User: The target is Hcy-binding domain-containing protein, from Miridae, and the binder is a nanobody.
Target sequence: MHVFNVFPDIIVAGAVGSINAWRADGSEYSGEFCSGISRKDYISKHRPRVQALVDGGIDFFAFETLPCSEEALALIDLLKEFPGVKGWISFFGRNTTEISNGEKFAEAAIKCWERGRDQLVAVGVNCLDPAWVTPLFLSLKAADPTVPFVAYPNSGEKYDTAAKKWTPCESQKSVADYLPEWLDMGIAYVGGCCRNSAKDLRDMKRALDAWKEGRN
Starting binder sequence: QVQLVESGGGLVQPGGSLRLSCAASGFTLSAIAVAWFRQAPGKEREGVSWLNSIIDSTTYVDSVKDRFTISRHNANNTVYLQMNMLKPEDTAIYYCAAYVGIFISSGLLFVAYWGQGTQVTVSS

Computed backbone of the complex, before any changes:
């Protein structure tokens, strides 16, 4: 008998992206327009949707694909207005060390964790080349190994900010190929983001089953 | 490398108490769900208690409700199971499990890291 069927709670999650995604111009990936937006302005722009989702009964926020730490910190501050609601922060990773606007991922992640650890369950990256996840995760572990990490990279394609279009990932490996490594490193949350197919999902389940057999 | 280490088991008389500990390394217990399981001789492993970090809830199987208490101490990355009013049927190897959240398309799956177990024996 597996405890998972007895694990009793249905978790209703809400995804909230950057205000740059409202522009439909890829600026959440490029980090364009992040300078000059105040903490309070980010909060005021996000509050109506965040409030509506809480009123709708969500348990959990995925604050995702964020281009800069200032927006992430604003969302954390906004989350504090809703005690008992949890969430995570995930940035777009533009390479093996940096987020959209050029900040070091590890520094941005630690700032977020220190400010929001009472309500955050993880900090991480999404919508990036899966080959970049391990270096980003290692950079965080080197700075503070206690910070829980979340990653949900793309499969096969990544957003090219210069061309403003989807281009092939450099990685020859799928998310499923990396999954055992990330689990062994102690990842807290993992999944697929953009461009994952039904085959990708089947491969992930197969990799999970094999990983479980190898540890049990 | 992720490791969970249970301790605190032992031999106790009926009605007694034990406190089990599960210390984690390479993984932060505050992020996710954690659980205690037990396996009595000749039986399948069964869930005992769950702590869901996402919604701050605790759950107990009916046979231990009001006798066992799960708790987490984030400063030392440790989960505890306080076991009171112990009965002979509580005799088992007790395992700690820490869950990784895996989301695939429209579903959310959990897989667990397991500890090696600690023996609890309740006999007169």
């Amino acid at each position: 008998m597996h405890v998972f069927n007895v694990f009793p709670d249905i978790i209703v999650a809400g995804a909230v992206g950057s205000i740059n995604a409202w522009r439909a111009d890829g600026s959440e990936y490029s980090g364009e327009f992040c300078s000059g937006i105040s903490r309070k302005d980010y909060i005021s722009k996000h509050r109506p949707r965040v409030q509506a989702l809480v009123d709708g009964g969500i348990d959990f926020f995925a604050f995702e694909t964020l281009p800069c730490s200032e927006e992430a910190l604003a969302l954390i501050d906004l989350l504090k207005e809703f005690p008992g609601v949890k969430g995570w922060i995930s940035f777009f990773g533009r390479n093996t060390t940096e987020i959209s606007n050029g900040e070091k991922f590890a520094e941005a992640a630690i700032k977020c964790w220190e400010r929001g650890r009472d309500q955050l369950v993880a900090v991480g990256v999404n919508c990036l080349d899966p080959a970049w996840v391990t270096p980003l995760f290692l950079s965080l572990k080197a700075a503070d190994p206690t910070v829980p990490f979340v990653a949900y990279p793309n499969s096969g394609e990544k957003y090219d900010t210069a061309a403003k279009k989807w281009t092939p990932c450099e990685s020859q490996k799928s998310v499923a190929d990396y999954l055992p490594e990330w689990l062994d490193m102690g990842i807290a949350y993992v999944g697929g983001c953009c461009r994952n197919s039904a085959k990708d999902l089947r491969d992930m389940k197969r990799a999970l089953d094999a990983w479980k057999e190898g540890r049990n | 490398q992720v490791q969970l280490v249970e301790s605190g088991g032992g031999l106790v008389q009926p009605g007694g108490s034990l406190r089990l500990s599960c210390a984690a390394s390479g993984f932060t217990l505050s992020a996710i769900a954690v659980a205690w399981f037990r396996q009595a001789p000749g039986k399948e492993r069964e869930g005992v208690s769950w702590l869901n970090s996402i919604i701050d809830s605790t759950t107990y199987v009916d046979s231990v409700k009001d006798r066992f208490t799960i708790s987490r101490h984030n400063a030392n990355n440790t989960v505890y199971l306080q076991m009171n009013m112990l009965k002979p049927e509580d005799t088992a190897i007790y395992y700690c499990a820490a869950y990784v959240g895996i989301f695939i398309s429209s579903g959310l799956l959990f897989v667990a890291y397991w500890g090696q177990g600690t023996q609890v024996t309740v006999s007169s």
Every structure and binding effect discussed here is a computer prediction; none has been measured at the bench. What does N52D do to the binder's predicted affinity for the target?

Model: It lowers it, by a wide margin in the predictions. Position 52, counting straight along the chain, is in CDR2. In the starting design, N52 lies against the target's F7 and hydrogen-bonds to the target's D9. With D52 the model finds no placement it trusts, so there are no new contacts to compare. A likely reason is charge: the replacement sets a second negative group beside D9, where a neutral polar one had been. The starting design remains the incumbent.

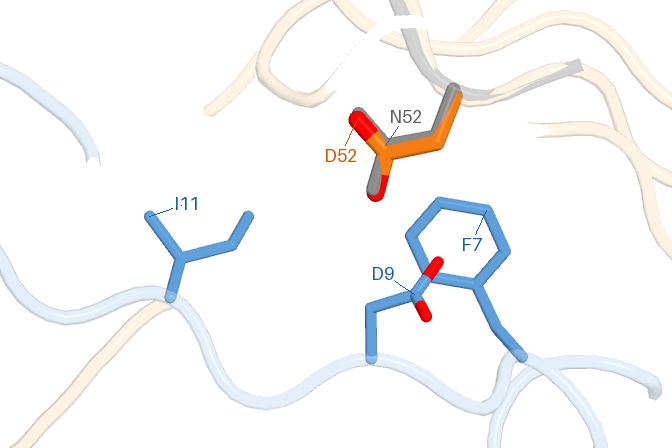
Close-up of N52D laid onto the earlier design's pose, with the old side chain in gray, the new one in orange and target residues F7, D9 and I11 in blue. Only one of the repeated predictions is pictured each time, with dashes for its possible hydrogen bonds; the discussion ignores those that don't recur across predictions.

User: Explain whether the variant carrying I55L, D56W, Y99S and G101S together gains or loses predicted affinity compared with the incumbent.

Model: It loses affinity, according to the model. Two replacements are in CDR2 and two in CDR3. I55 rests on the target's D9 and D59, while L55 has no lasting contact. D56 forms a salt bridge with the target's K86; W56 cannot, and sits against R202 instead. Y99 made only light contacts, and S99 keeps none. G101 pairs backbone to backbone with A188 and V190, but S101 just grazes Y152 and G192. The whole binder also sits differently, so the loss can't be pinned on one replacement. Giving up the charge pairing at K86 may contribute. The starting design is still the incumbent.

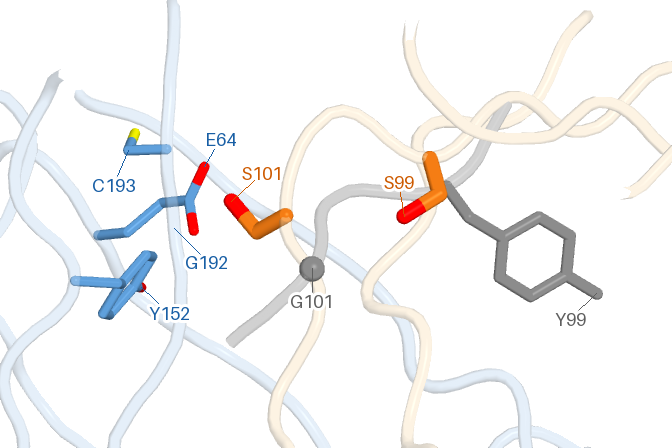
Close-up of G101S and Y99S, with the old binder laid onto the new pose and target residues E64, Y152, G192 and C193 drawn.

User: Would I55R make the binder better?

Model: Probably, yes: predicted binding improves. I55, in CDR2, lies against two acidic target residues, D9 and D59. R55 stays against D9, reaches I11, forms a salt bridge with D59 and hydrogen-bonds to the backbone of I10. The natural inference is that a positive side chain suits this acidic patch better than a greasy one. I55R is carried forward, and the start plus I55R becomes the incumbent.

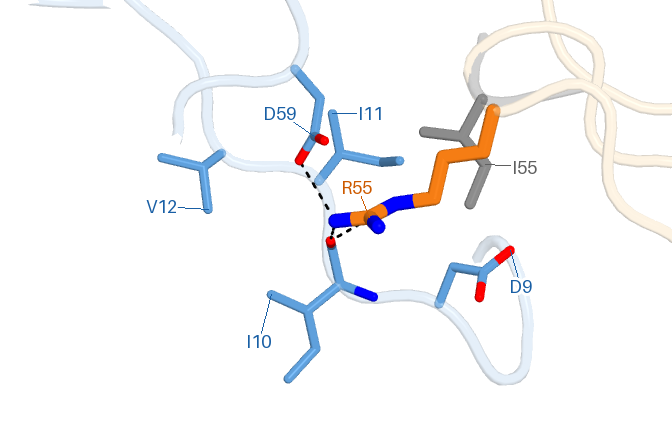
Close-up of I55R with target residues D9, I10, I11, V12 and D59 drawn.

User: Does combining T28R, S57G, F103P and F110I improve predicted binding to the target?

Model: No, it makes predicted binding much worse. In the incumbent, T28 in CDR1 rests on the target's P148, and its side chain hydrogen-bonds to the backbone of T146. S57 in CDR2 only brushes D9. In CDR3, F103 lies against W88 and pairs through its backbone with V190, while F110 lightly touches H2, F4 and N5. The variant has no reliable modelled pose, so the four can't be separated. F103P is a plausible contributor, since proline has less backbone hydrogen-bonding capacity than phenylalanine. The incumbent stays.

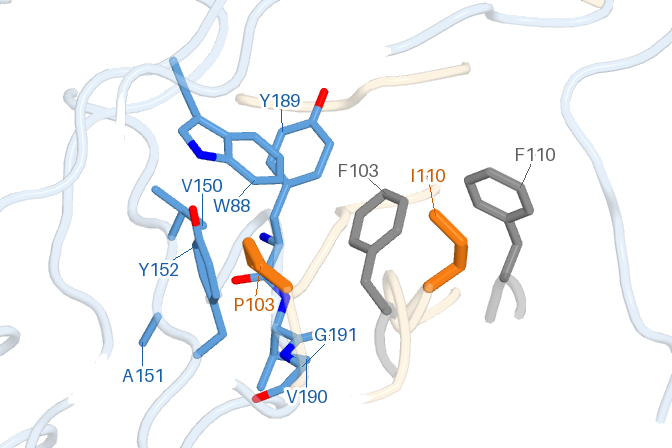
Close-up of F110I and F103P laid onto the earlier design's pose, with target residues W88, V150, A151, Y152, Y189, V190 and G191 drawn.

User: Classify the effect of A31G on predicted binding as increased, decreased or unchanged.

Model: Decreased, in the predictions. A31 is in CDR1, where it rests on the target's P148 and its backbone hydrogen-bonds to Y189. G31 keeps the backbone bond but, having no side chain, loses the contact with P148. Elsewhere, T28 gains T146 and S30 gains W113 and P148, while I32 comes away from Y189, Y113 from L183, and the D56–K86 salt bridge disappears. Those losses may outweigh the gains. The incumbent keeps A31.

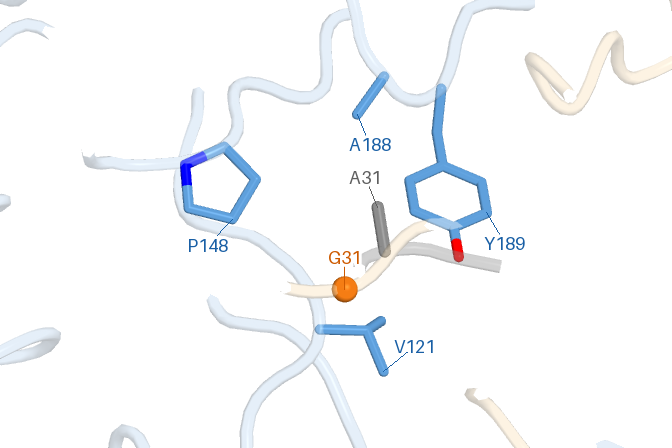
Close-up of A31G with target residues V121, P148, A188 and Y189 drawn.

User: I'm planning to introduce A31G, I32V, R55S and S105G together. What happens to predicted binding?

Model: Binding decreases sharply in the model. G31 again keeps its backbone bond to Y189 without touching P148. V32 still lies against Y189 and adds A188. S55 has no lasting contact, so R55's salt bridge with D59 and its bond to the backbone of I10 are gone. In CDR3, S105 had no steady contact and G105 merely grazes L201. Losing the positive charge at 55 is a reasonable suspect, but the replacements came as a set. The incumbent is unchanged.

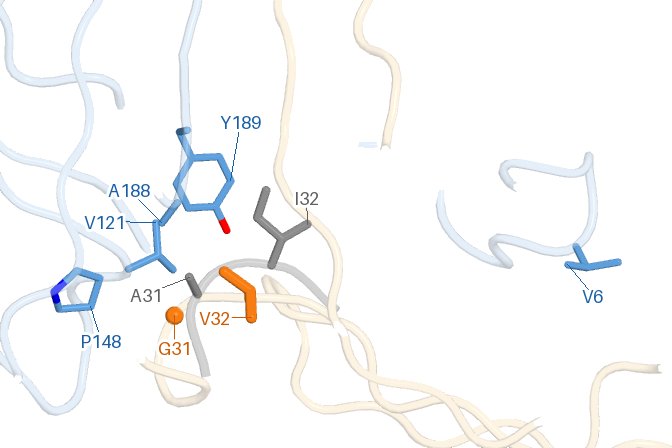
Close-up of A31G and I32V with target residues V6, V121, P148, A188 and Y189 drawn.

User: What does F103S do to the binder's predicted affinity?

Model: It lowers it, and the predicted drop is large. F103, in CDR3, lies against the target's W88 and pairs backbone to backbone with V190. The S103 variant has no dependable pose. This is a single replacement, so the effect belongs to position 103: a small polar side chain probably can't replace the greasy contact with W88. The incumbent keeps F103.

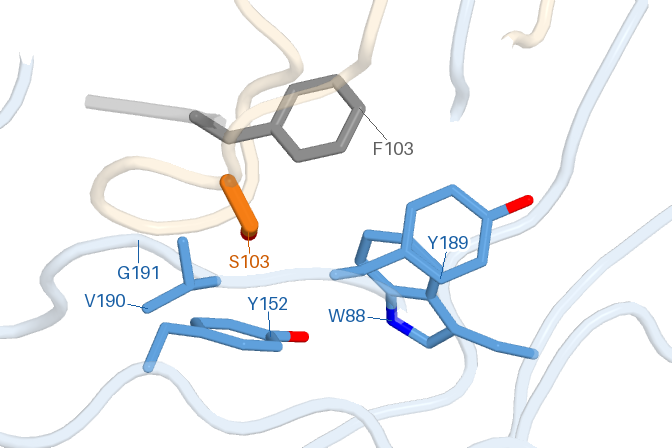
Close-up of F103S with target residues W88, Y152, Y189, V190 and G191 drawn.

User: Explain whether the variant with A31G, I32T, R55I and F103L gains or loses predicted affinity compared with the incumbent.

Model: It loses a great deal of predicted affinity. The incumbent's A31 touches P148, I32 touches Y189, R55 engages D9, I10, I11 and D59, and F103 lies against W88. No trustworthy pose emerges for the variant, so what the new side chains do is unknown. R55I does restore the starting residue and removes the charge that pairs with D59, which may explain part of the loss. L103 can't be judged from this set. The incumbent holds.

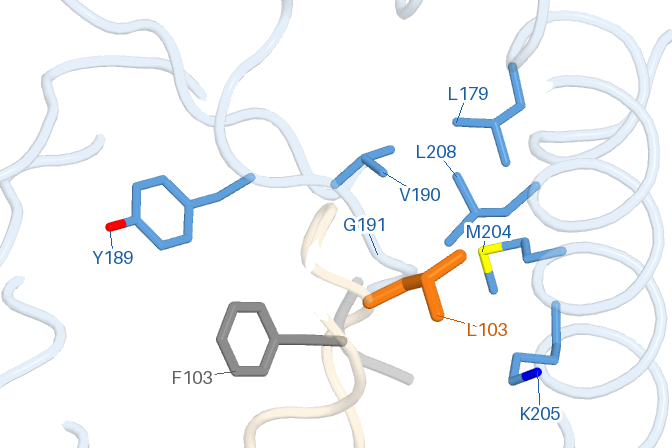
Close-up of F103L with target residues L179, Y189, V190, G191, M204, K205 and L208 drawn.

User: Would N52Y, R55D, I102F and F110W, taken together, make the binder better?

Model: Probably not; it looks far worse in the predictions. N52 hydrogen-bonds to D9, R55 forms its salt bridge with D59, I102 in CDR3 rests on the target's L208, and F110 makes light contacts. None of the new contacts can be read, because the model has no confidence in the pose. R55D is the easiest to fault, as it puts a negative charge next to D9 and D59, though the others may matter too. The incumbent stands.

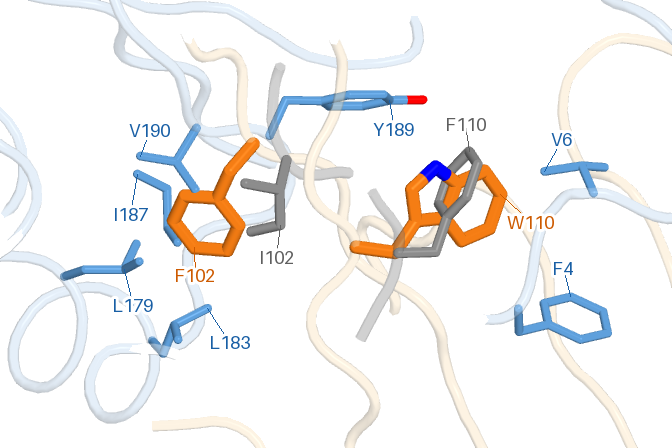
Close-up of F110W and I102F laid onto the earlier design's pose, with target residues F4, V6, L179, L183, I187, Y189 and V190 drawn.

User: Does S53P improve predicted binding to the target?

Model: No, the model has it making binding worse. S53, in CDR2, only skims the target's K86, and P53 skims K86 and Y189. Elsewhere T28 gains T146, A31 gains V121 and I102 gains V190. Nothing in these contacts accounts for the decline. The incumbent keeps S53.

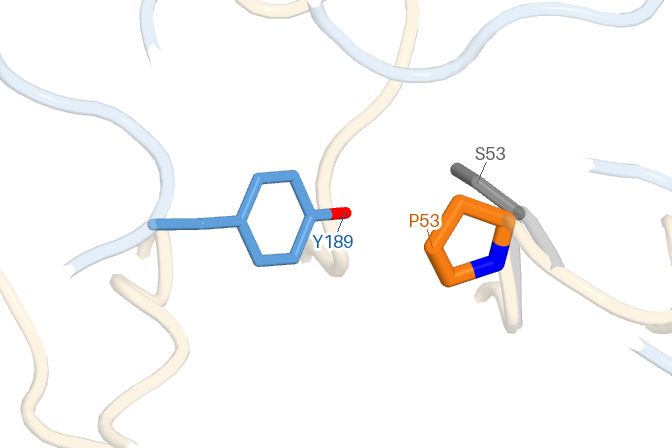
Close-up of S53P with target residue Y189 drawn.

User: Classify the effect of A33V on predicted binding as increased, decreased or unchanged.

Model: Decreased, as modelled. Position 33, in CDR1, has no lasting target contact with either alanine or valine, and the one change elsewhere is a gain, A31 against V121. The contacts leave the result unexplained; the bulkier side chain may simply fit less well. A33 stays in the incumbent.

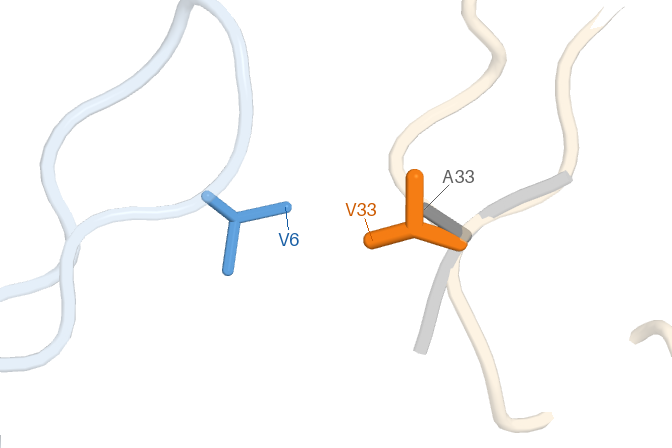
Close-up of A33V with target residue V6 drawn.

User: I'm planning to introduce N52F, I54F, G101A and A112S together. What happens to predicted binding?

Model: Binding decreases markedly in the predictions. The incumbent's N52 hydrogen-bonds to D9, I54 in CDR2 sits against I11 and F60, G101 pairs through its backbone with A188 and V190, and A112 in CDR3 lightly touches W211. The variant yields no pose worth reading. F52 can't make the polar side-chain contact N52 has with D9, which may hurt, but no single replacement can be blamed. The incumbent remains.

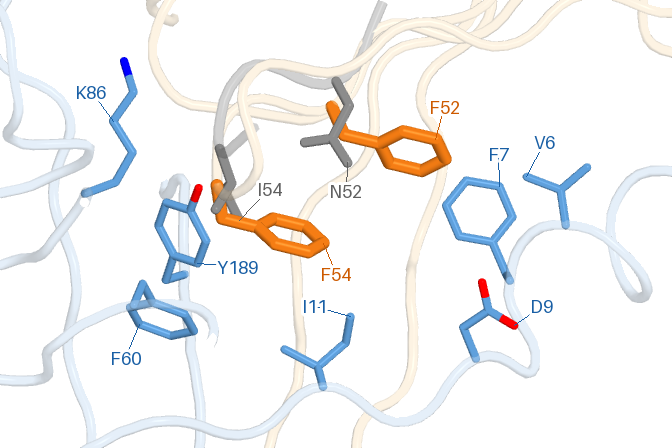
Close-up of I54F and N52F with target residues V6, F7, D9, I11, F60, K86 and Y189 drawn.

User: What does the combination of A31K, I32F, T59L and L109M do to predicted affinity?

Model: It lowers it, in the model's estimate. K31 looks busy: it lies against W113, V121 and P148, and its side chain hydrogen-bonds to the backbone of R117 and L120. It no longer has A31's backbone bond to Y189, however. F32 trades Y189 for A188, L59 in CDR2 stays on P8 as T59 did, and M109 in CDR3 gains F4. Y113 also gains G186, while F27 loses G186, T28 loses P148 and R55 loses I11. The new contacts evidently don't compensate, and the contacts don't settle why. The incumbent is kept.

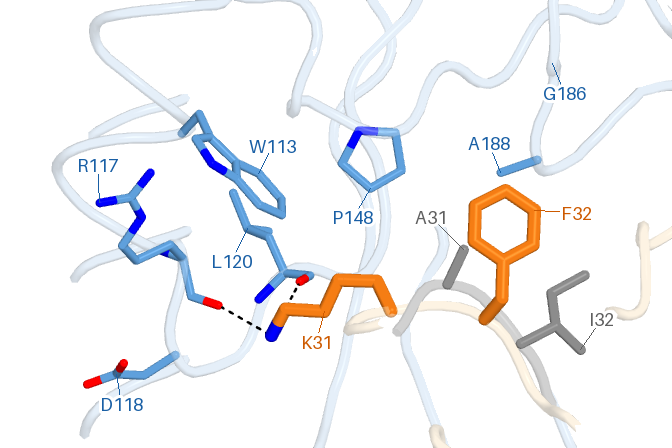
Close-up of A31K and I32F with target residues W113, R117, D118, L120, P148, G186 and A188 drawn.

User: Explain whether the variant with A31G, S53P, I102M and F103L gains or loses predicted affinity compared with the incumbent.

Model: It gains affinity, according to the predictions. M102 exchanges I102's contact with L208 for V190, L201, M204 and K205. L103 stays on W88, adds Y152 and keeps the backbone pairing with V190. G31 retains its backbone bond to Y189, and the backbone of P53 now bonds to K86. V2, in the framework, gains D184 and W211, and T28 gains T146; I32 loses Y189 and Y113 loses L183. A31G and S53P each looked worse alone, so the benefit may come from the CDR3 pair or from the combination. M102's greasy contacts are a plausible part of it. All four are carried forward with I55R as the new incumbent.

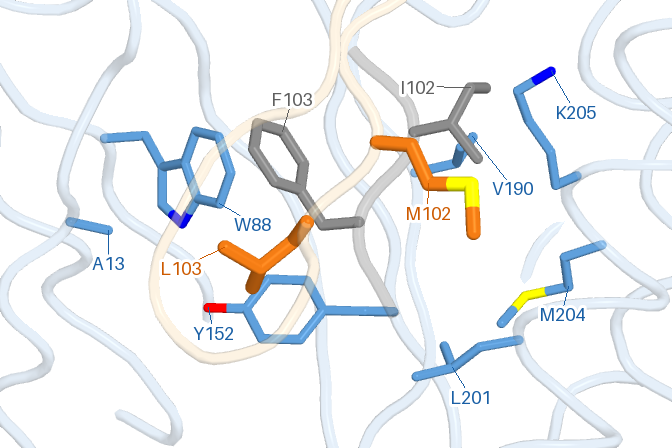
Close-up of F103L and I102M with target residues A13, W88, Y152, V190, L201, M204 and K205 drawn.

User: Would S106Y make the binder better?

Model: Probably not; predicted binding looks unchanged. S106, in CDR3, pairs backbone to backbone with the target's A13. Y106 loses that pairing but lightly touches I11, V12 and A13, which may roughly balance the loss. The incumbent keeps S106.

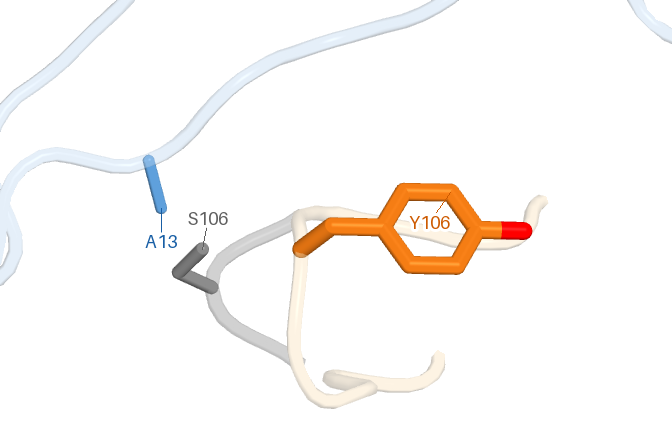
Close-up of S106Y with target residue A13 drawn.

User: Does combining G31Y, N52K, G107L and L109M improve predicted binding?

Model: No, it makes predicted binding much worse, despite some attractive contacts. Y31 keeps the backbone bond to Y189 and adds W113, V121 and P148. K52 forms a salt bridge with D9, replacing N52's hydrogen bond. In CDR3, L107 and M109 both sit on I10, with M109 giving up K205. Contacts lost elsewhere include V2 with W211, T28 with T146 and S30 with W113. These don't clearly explain so large a drop. The incumbent stays put.

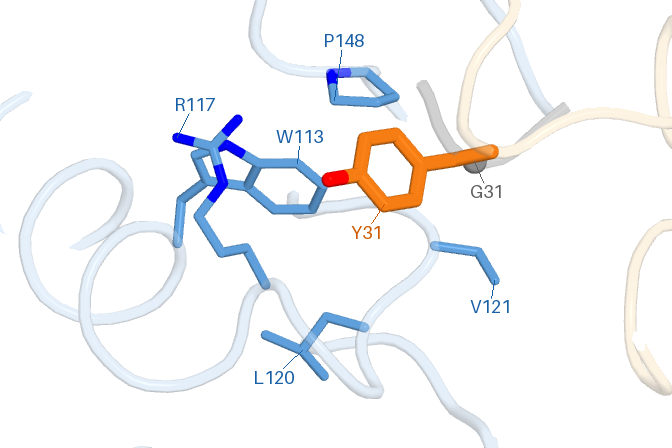
Close-up of G31Y with target residues W113, R117, L120, V121 and P148 drawn.

User: Classify the effect of F27V, N52W, L109N and Y113F together on predicted binding as increased, decreased or unchanged.

Model: Decreased, and strongly so in the predictions. W52 lies against F7 and P8 but lacks N52's hydrogen bond to D9. V27, in CDR1, only grazes G186, where F27 rested firmly, and N109 loses L109's contact with K205. F113 still sits against W211, as Y113 does. V2 also loses D184 and W211. Swapping a polar side chain for a greasy one near D9 may contribute, but the set can't be untangled. The incumbent is retained.

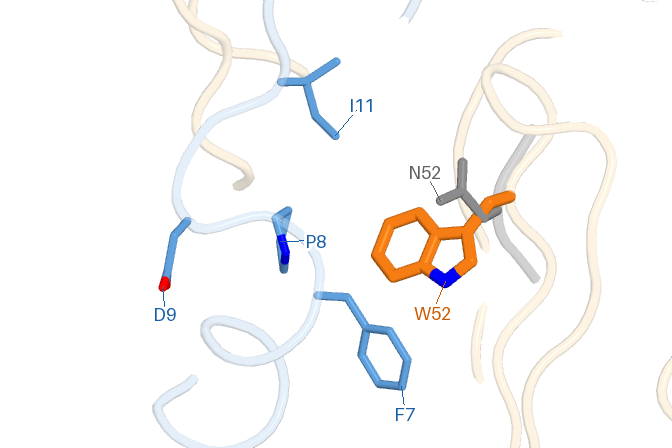
Close-up of N52W with target residues F7, P8, D9 and I11 drawn.

User: I'm planning to introduce Y113G. What happens to predicted binding?

Model: Binding decreases, as computed. Y113, in CDR3, lies against the target's W211; G113 merely skims K212. W50 also loses P8, and R55 loses its salt bridge with D9. The likely cause is the missing aromatic side chain, since glycine has nothing to set against W211. The incumbent keeps Y113.

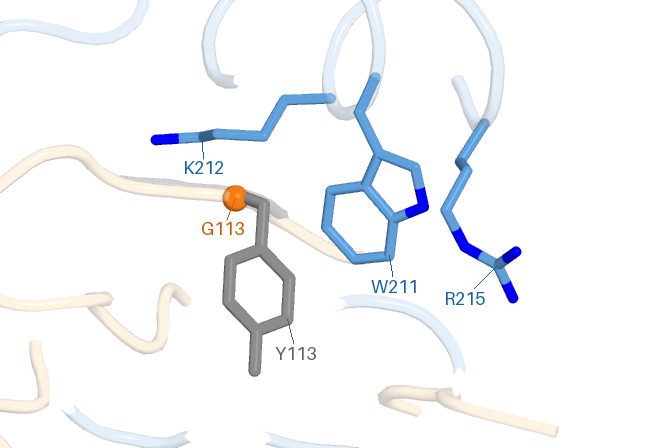
Close-up of Y113G with target residues W211, K212 and R215 drawn.

User: Which design is best overall, and what does this target want from a binder?

Model: The best is the starting design plus A31G, S53P, I55R, I102M and F103L, predicted to bind far better than the start.
Final binder sequence: QVQLVESGGGLVQPGGSLRLSCAASGFTLSGIAVAWFRQAPGKEREGVSWLNPIRDSTTYVDSVKDRFTISRHNANNTVYLQMNMLKPEDTAIYYCAAYVGMLISSGLLFVAYWGQGTQVTVSS

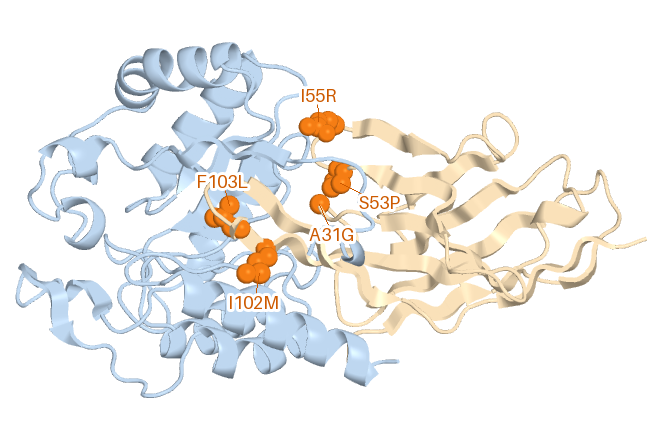
The whole final complex, with the target in pale blue, the binder in pale orange and the side chains that differ from the start as orange spheres.

User: And the lessons, position by position?

Model: In CDR2, the predictions favor a positive side chain at 55, facing D9 and D59; R55 is the clearest single gain. They favor keeping N52 beside D9: aspartate alone is strongly unfavorable, and every other replacement there sat in a losing set. D56 is worth keeping for its salt bridge with K86.

In CDR3, position 103 needs a greasy side chain against W88. Leucine works in the best design, while serine alone is very costly. M102 suits the patch around V190, L201 and M204, though its own share of the gain is unproven. Y113 should stay aromatic against W211, and G101 is best left alone for its backbone pairing with A188 and V190. Position 106 tolerates tyrosine without benefit.

In CDR1, A33 is best kept small. G31 is favored only alongside its partners, as is P53 in CDR2; each looked worse alone. Above all, the predictions advise against negative charge near D9 and D59, and against counting new contacts as proof of better binding.